Engineer: The ribosome maturation factor RimP presents a strand edge beside a helix. A binder has to satisfy backbone hydrogen bonds there while accommodating both nonpolar and charged side chains.

The target is: MIETKKIIEAAERHLEGSDMFVVECTSTPGNEIELTIDSDTSVGIDACAELSRAVEAQFDRDEEDFSLTVMSAGIGSELKSLRQYRKLAGKSAEVLLTSGVKILAKLEEVTDEGITLSYEEKQAVEGKKKKQLVKVTRSYPFDQIKYTKEWLDFK

The starting minibinder is: MKKEIFEVILINEKGYQSLRLVVDKEKKSIRFNKTRTSKPFKKEDFKKKGVTIIFVDSKEELIKTFKKISEEVLKKLQ

Analyst: Every structure and outcome here is computed rather than measured. The binder's third strand initially pairs with target L68, V70 and S72. This design is the current lead until a mutant outranks it.

Engineer: What does S29L/T37Q do on that strand?

Analyst: Binder S29 grazes target I75, and T37 grazes target R61, F66 and S67. The mutant ranks lower. No reliable pose emerges, and neither substitution can be singled out.

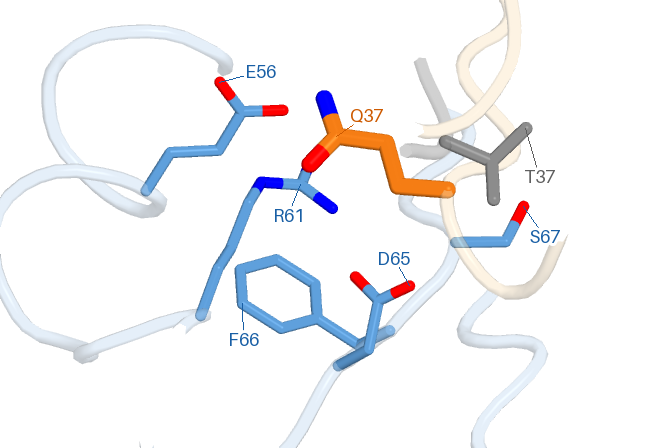
T37Q overlaid on the earlier pose near target R61, F66 and S67, with the old side chain gray, the new one orange and target residues blue. The close-ups each come from a single predicted structure, whose polar contacts are dashed; the text counts only contacts that most of the models share.

Engineer: And F32R?

Analyst: Binder F32 rests against target V43, G44, I45 and C48, and its backbone pairs with S72. The modelled interface deteriorates. Arginine's placement is uncertain, but its charge probably suits this nonpolar patch poorly.

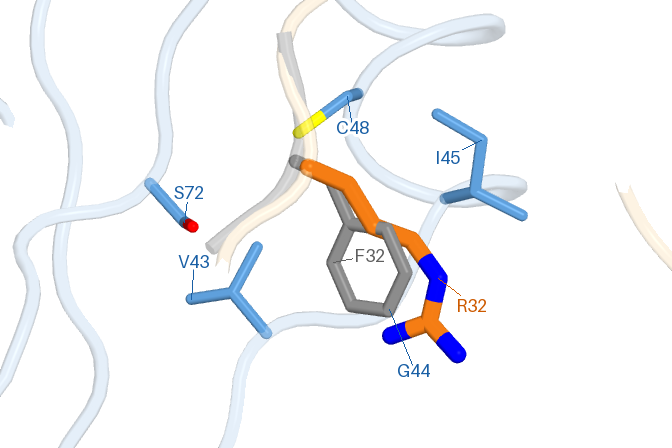
F32R overlaid on the earlier pose beside target V43, I45 and C48.

Engineer: Next door, R31 only brushes target M71 through G74. What about R31Y?

Analyst: The predicted effect is negative. There is no dependable pose, and those faint contacts do not explain the result.

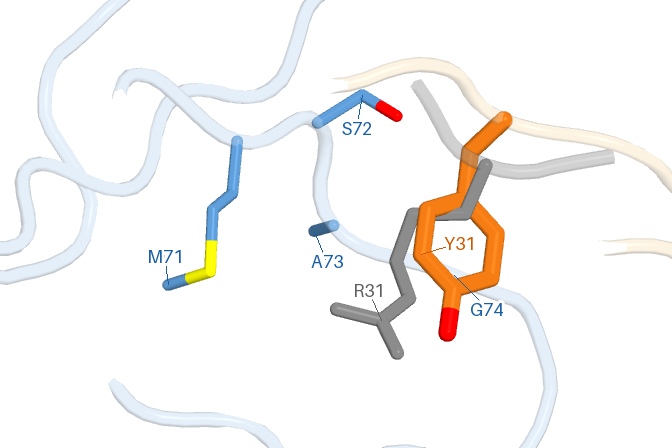
R31Y overlaid on the earlier pose along target M71 through G74.

Engineer: How does N33G/R36E fare?

Analyst: Binder N33 lies against target T69 and M71, while R36 forms a salt bridge with target E56 near the like-charged R61. The ranking is essentially unchanged, with the pose unresolved. Reversing the charge might trade one attraction and repulsion for another.

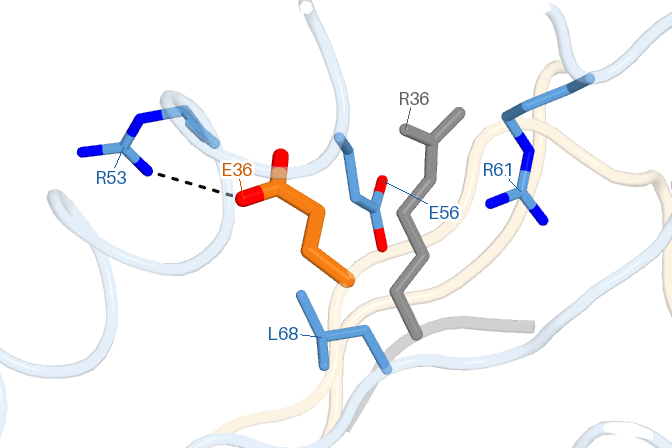
R36E near target R53, E56 and R61.

Engineer: F32S/S38H changes the ring on the nonpolar patch and a loop serine that hydrogen-bonds to target D65. What happens?

Analyst: It ranks lower, without a settled pose. Losing the ring's packing is a plausible cause, though histidine may contribute.

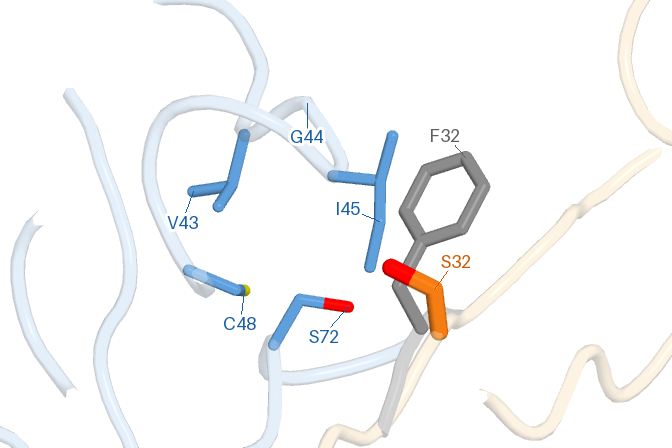
F32S overlaid on the earlier pose beside target V43, I45 and C48.

Engineer: What about K27M/I30N?

Analyst: Neither K27, in a binder loop, nor I30, on the third strand, touches the target consistently. The modelled interface deteriorates, and no trustworthy pose shows why.

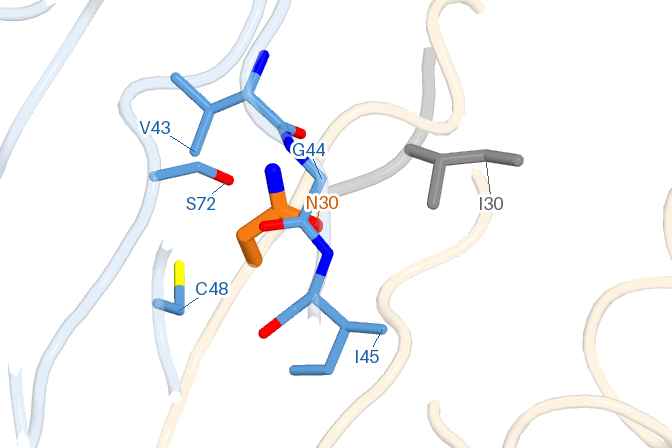
I30N overlaid on the earlier pose, with target V43, I45 and S72.

Engineer: And R31D/T35Y?

Analyst: Binder R31 skims the target around S72, and T35 hydrogen-bonds to target T69. This mutant ranks lower. Its placement is unclear, but tyrosine may be too long to reproduce threonine's bond.

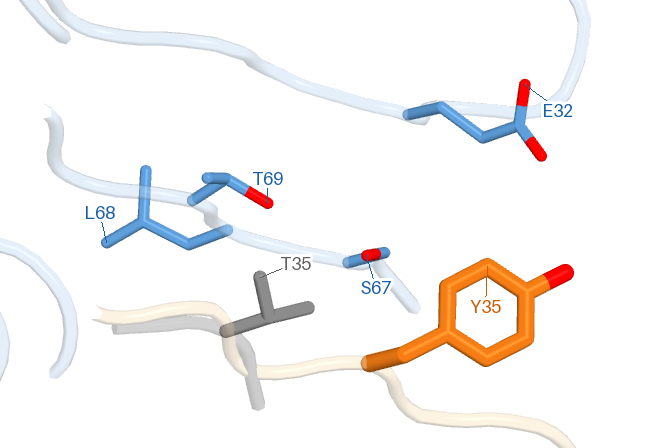
T35Y overlaid on the earlier pose near target E32, S67 and T69.

Engineer: Does I30L alone matter, given that I30 has no stable contact?

Analyst: Its predicted effect is negative, with no reliable pose. Contacts offer no explanation, although isoleucine generally favors strands more than leucine or asparagine does.

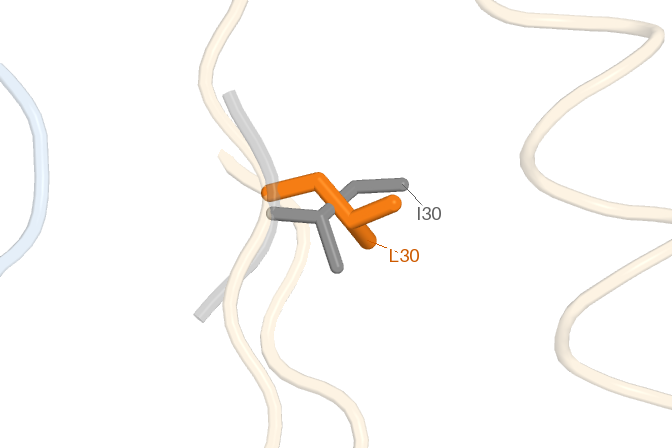
I30L overlaid on the earlier pose, with no target residue close enough to draw.

Engineer: R31K/F32W keeps a positive charge near target A73 and an aromatic ring at the I45 patch. What follows?

Analyst: The modelled interface deteriorates, and the geometry is uncertain. Tryptophan may be too bulky, but its effect cannot be separated from lysine's.

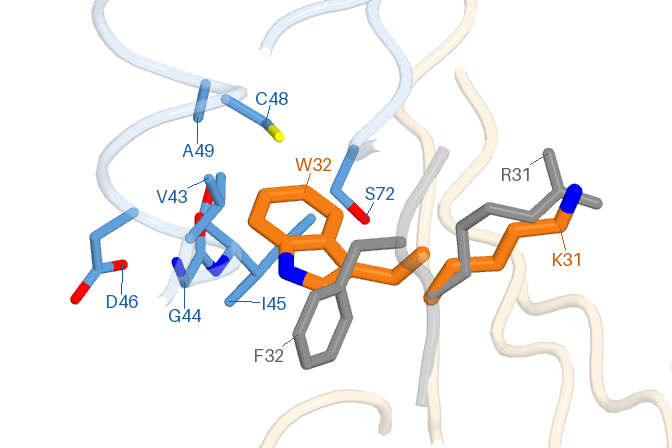
R31K/F32W overlaid on the earlier pose near target I45, C48 and S72.

Engineer: What does K34L do?

Analyst: Binder K34, on the pairing strand, lies against A49 and S52 of the target helix and hydrogen-bonds to S52. The mutant ranks far higher and becomes the current lead. Leucine packs against target C48 and A49 and keeps the backbone bond to V70. Elsewhere, binder I30 gains packing with target I75, and binder S38 bonds to target R61. Leucine probably fills the space between helix and strand without the cost of burying a charge.

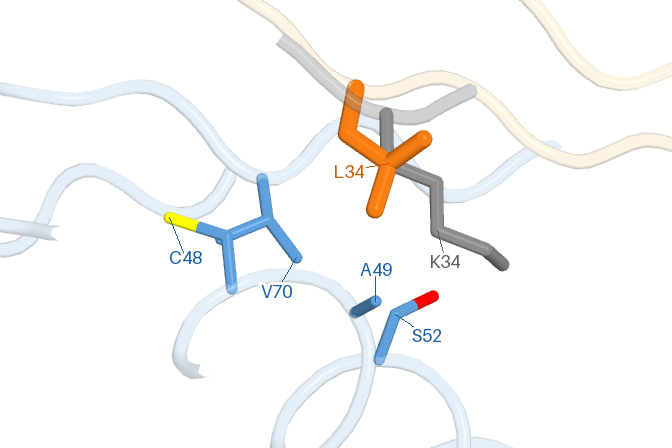
K34L among target C48, A49, S52 and V70.

Engineer: With L34 in place, what about V23L/L77E?

Analyst: V23, on the binder's second strand, has no regular target contact, while L77 on its helix meets target F154. The predicted effect is strongly negative. No pose is dependable, but glutamate would plausibly spoil that nonpolar contact, and V23L might disturb the fold.

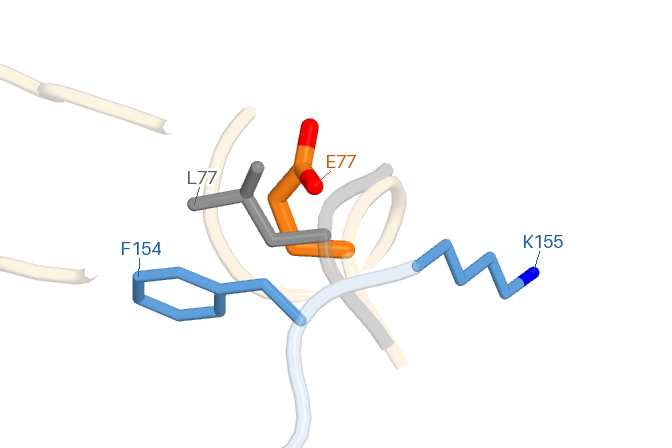
L77E near target F154 and K155.

Engineer: And K27W/N33S?

Analyst: Binder K27 now bonds through its backbone to target K149, and N33 contacts target T69 and M71. The modelled interface improves, making this the current lead. W27 keeps that bond, packs against target Y147 and K149, and hydrogen-bonds to the G76 backbone. S33 retains the M71 contact, and binder R31 gains bonds to the backbone of target S72 and A73, although binder K67 loses its salt bridge to target D46. Tryptophan's broad ring and hydrogen-bond donor may explain the gain, but serine could share the credit.

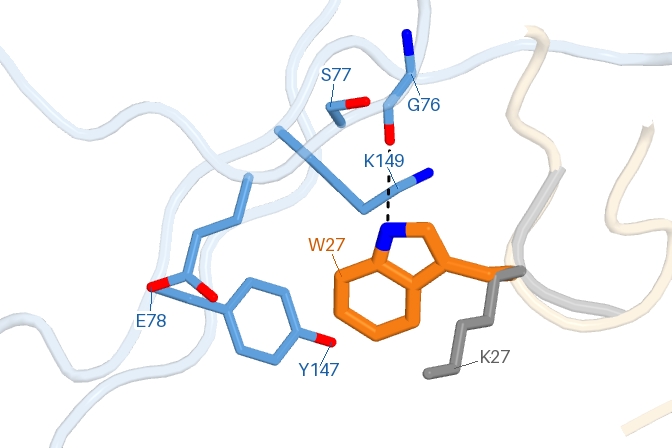
K27W beside target G76, Y147 and K149.

Engineer: Nearby loop residue K25 just grazes target F154. How does K25W compare?

Analyst: It ranks lower. This tryptophan finds no lasting contact, and binder R31 loses its hold on target A73, suggesting an indirect shift.

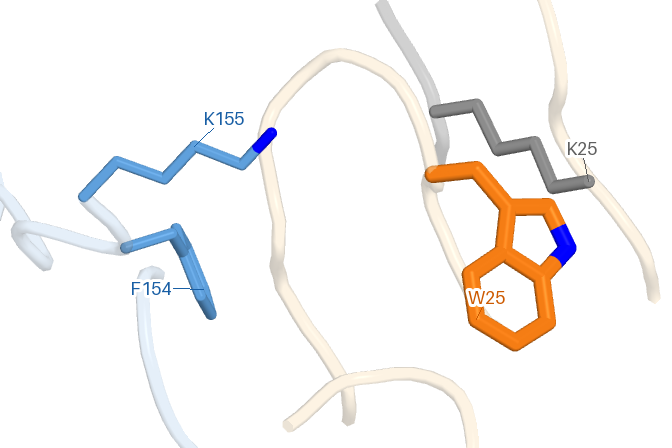
K25W near target F154 and K155.

Engineer: What about W27V/I30K?

Analyst: Binder W27 engages target G76, Y147 and K149, while I30 pairs with the backbone of target I75 and packs against I75 and F154. The modelled interface deteriorates sharply. V27 has no steady partner, and K30 merely brushes target G74. Removing two nonpolar side chains probably loosens this end of the strand.

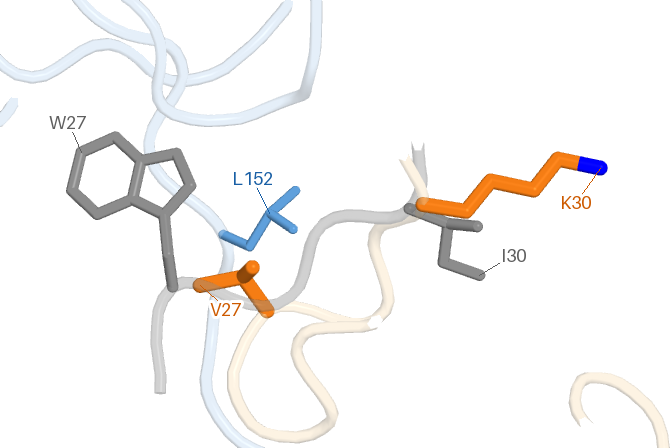
W27V/I30K with target L152, the old binder overlaid on the new pose.

Engineer: K28L/L34W changes strand residues touching target F154 and the C48 and A49 pair, respectively. What is the result?

Analyst: It ranks far lower, with no credible pose. Tryptophan may overfill the space that leucine occupies, though K28L could also cost something.

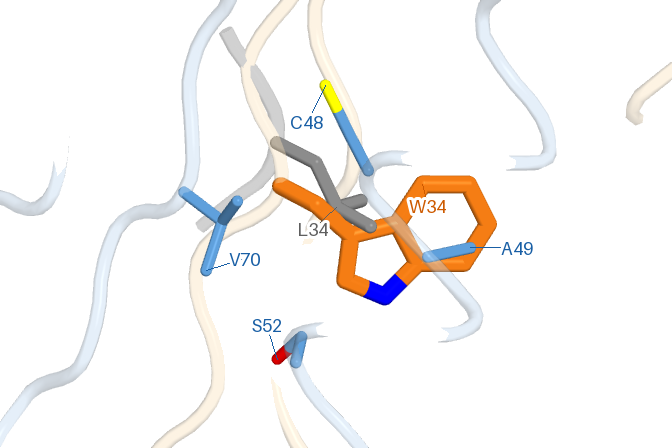
L34W among target C48, A49, S52 and V70.

Engineer: And K25V/T35H, where K25 skims target F154 and T35 bonds to target T69?

Analyst: The predicted effect is strongly negative. V25 makes no consistent contact, H35 only grazes target S67 through T69, and binder R31 loses its bonds to target S72 and A73. The missing threonine bond is a likely contributor.

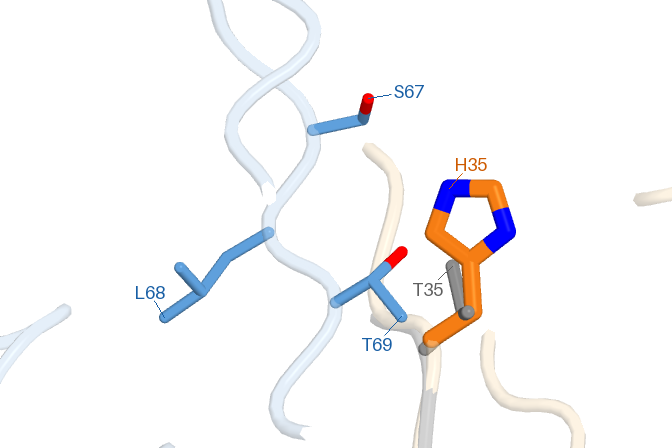
T35H opposite target S67, L68 and T69.

Engineer: How about F32I/R36P?

Analyst: Binder F32 covers the nonpolar patch. R36 now bonds to target S52 and the A49 backbone, and pairs with L68. The mutant ranks far lower and cannot be placed reliably. Proline lacks the backbone hydrogen used in strand pairing, a plausible cause alongside the lost ring.

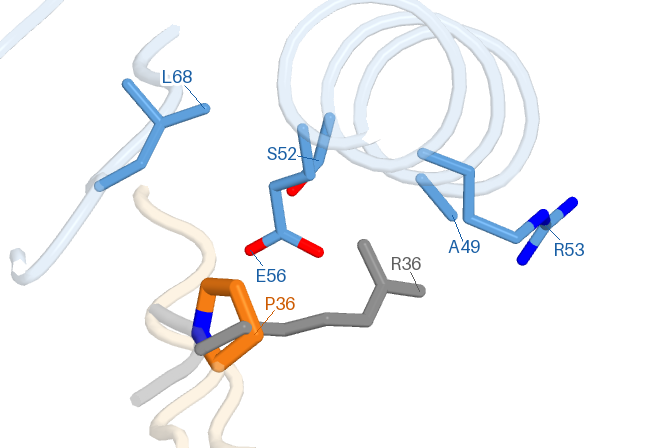
R36P near target A49, S52 and L68.

Engineer: R36V/F66L changes that same arginine and the binder's helical F66, which leans on target I45. What happens?

Analyst: The modelled interface deteriorates greatly, leaving the pose uncertain. Valine's side chain cannot bond to target S52, and leucine may cover I45 less well. Either could matter.

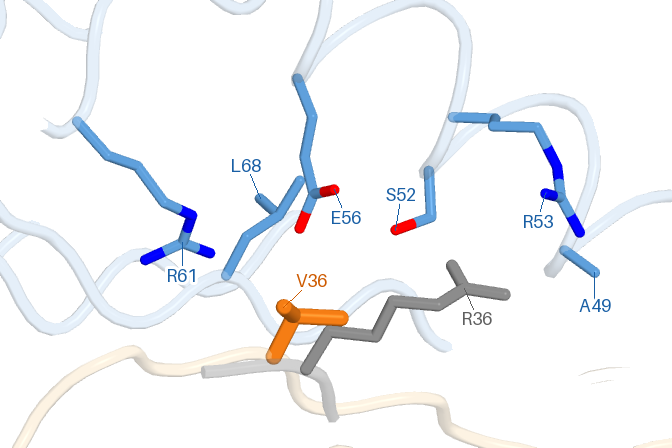
R36V near target S52, R53 and L68.

Engineer: And R36N/S38N?

Analyst: Besides making those bonds, binder R36 sits near the like-charged target R53, while S38 bonds to target R61 and D65. The predicted effect is positive, and this becomes the current lead. N36 keeps the S52 and L68 bonds and adds one from its backbone to R61. N38 retains serine's partners and adds bonds to the backbone of target R61 and F66, while binder K39 gains a salt bridge with target E32. Less repulsion and more hydrogen bonding probably help, though neither substitution is isolated.

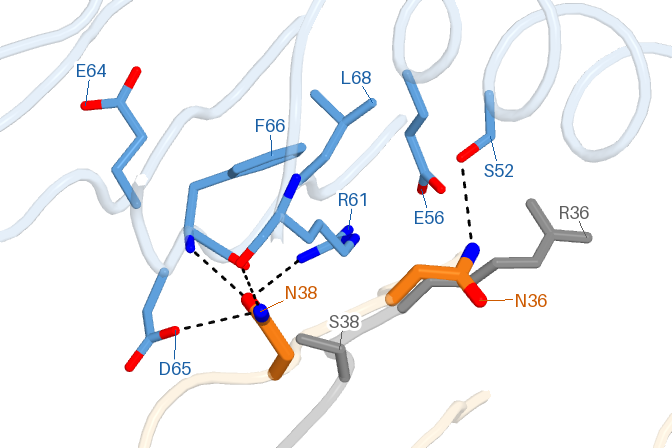
R36N/S38N among target S52, R61, D65, F66 and L68.

Engineer: Which design ranks highest overall?

Analyst: The one carrying K27W/N33S/K34L/R36N/S38N, which ranks far above the start and has a confidently predicted interface.

Its sequence is: MKKEIFEVILINEKGYQSLRLVVDKEWKSIRFSLTNTNKPFKKEDFKKKGVTIIFVDSKEELIKTFKKISEEVLKKLQ

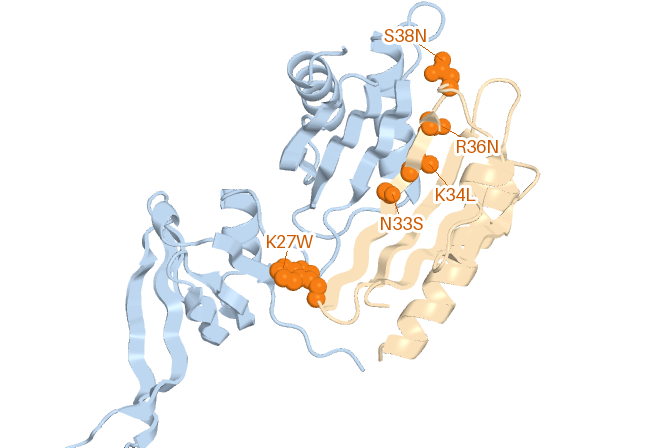
The final complex, with the target pale blue, the binder pale orange and side chains that differ from the start as orange spheres.

Engineer: So what does this target want from a binder?

Analyst: The predictions favor a strand and adjoining loop paired with the backbone of target F66, L68, V70, S72 and I75. Facing the target helix, they favor fitted nonpolar side chains: binder F32 and L34, the latter being the only gain traced to a single substitution. At one end, binder W27 covers target Y147 and K149, while binder I30 and L77 meet target F154. At the other, compact, neutral hydrogen-bonding residues suit binder positions 35, 36 and 38.

The predictions argue against charge on the nonpolar contacts, large rings at binder positions 34 and 35, replacing F32, and proline within the pairing strand, although much of that evidence comes from paired substitutions.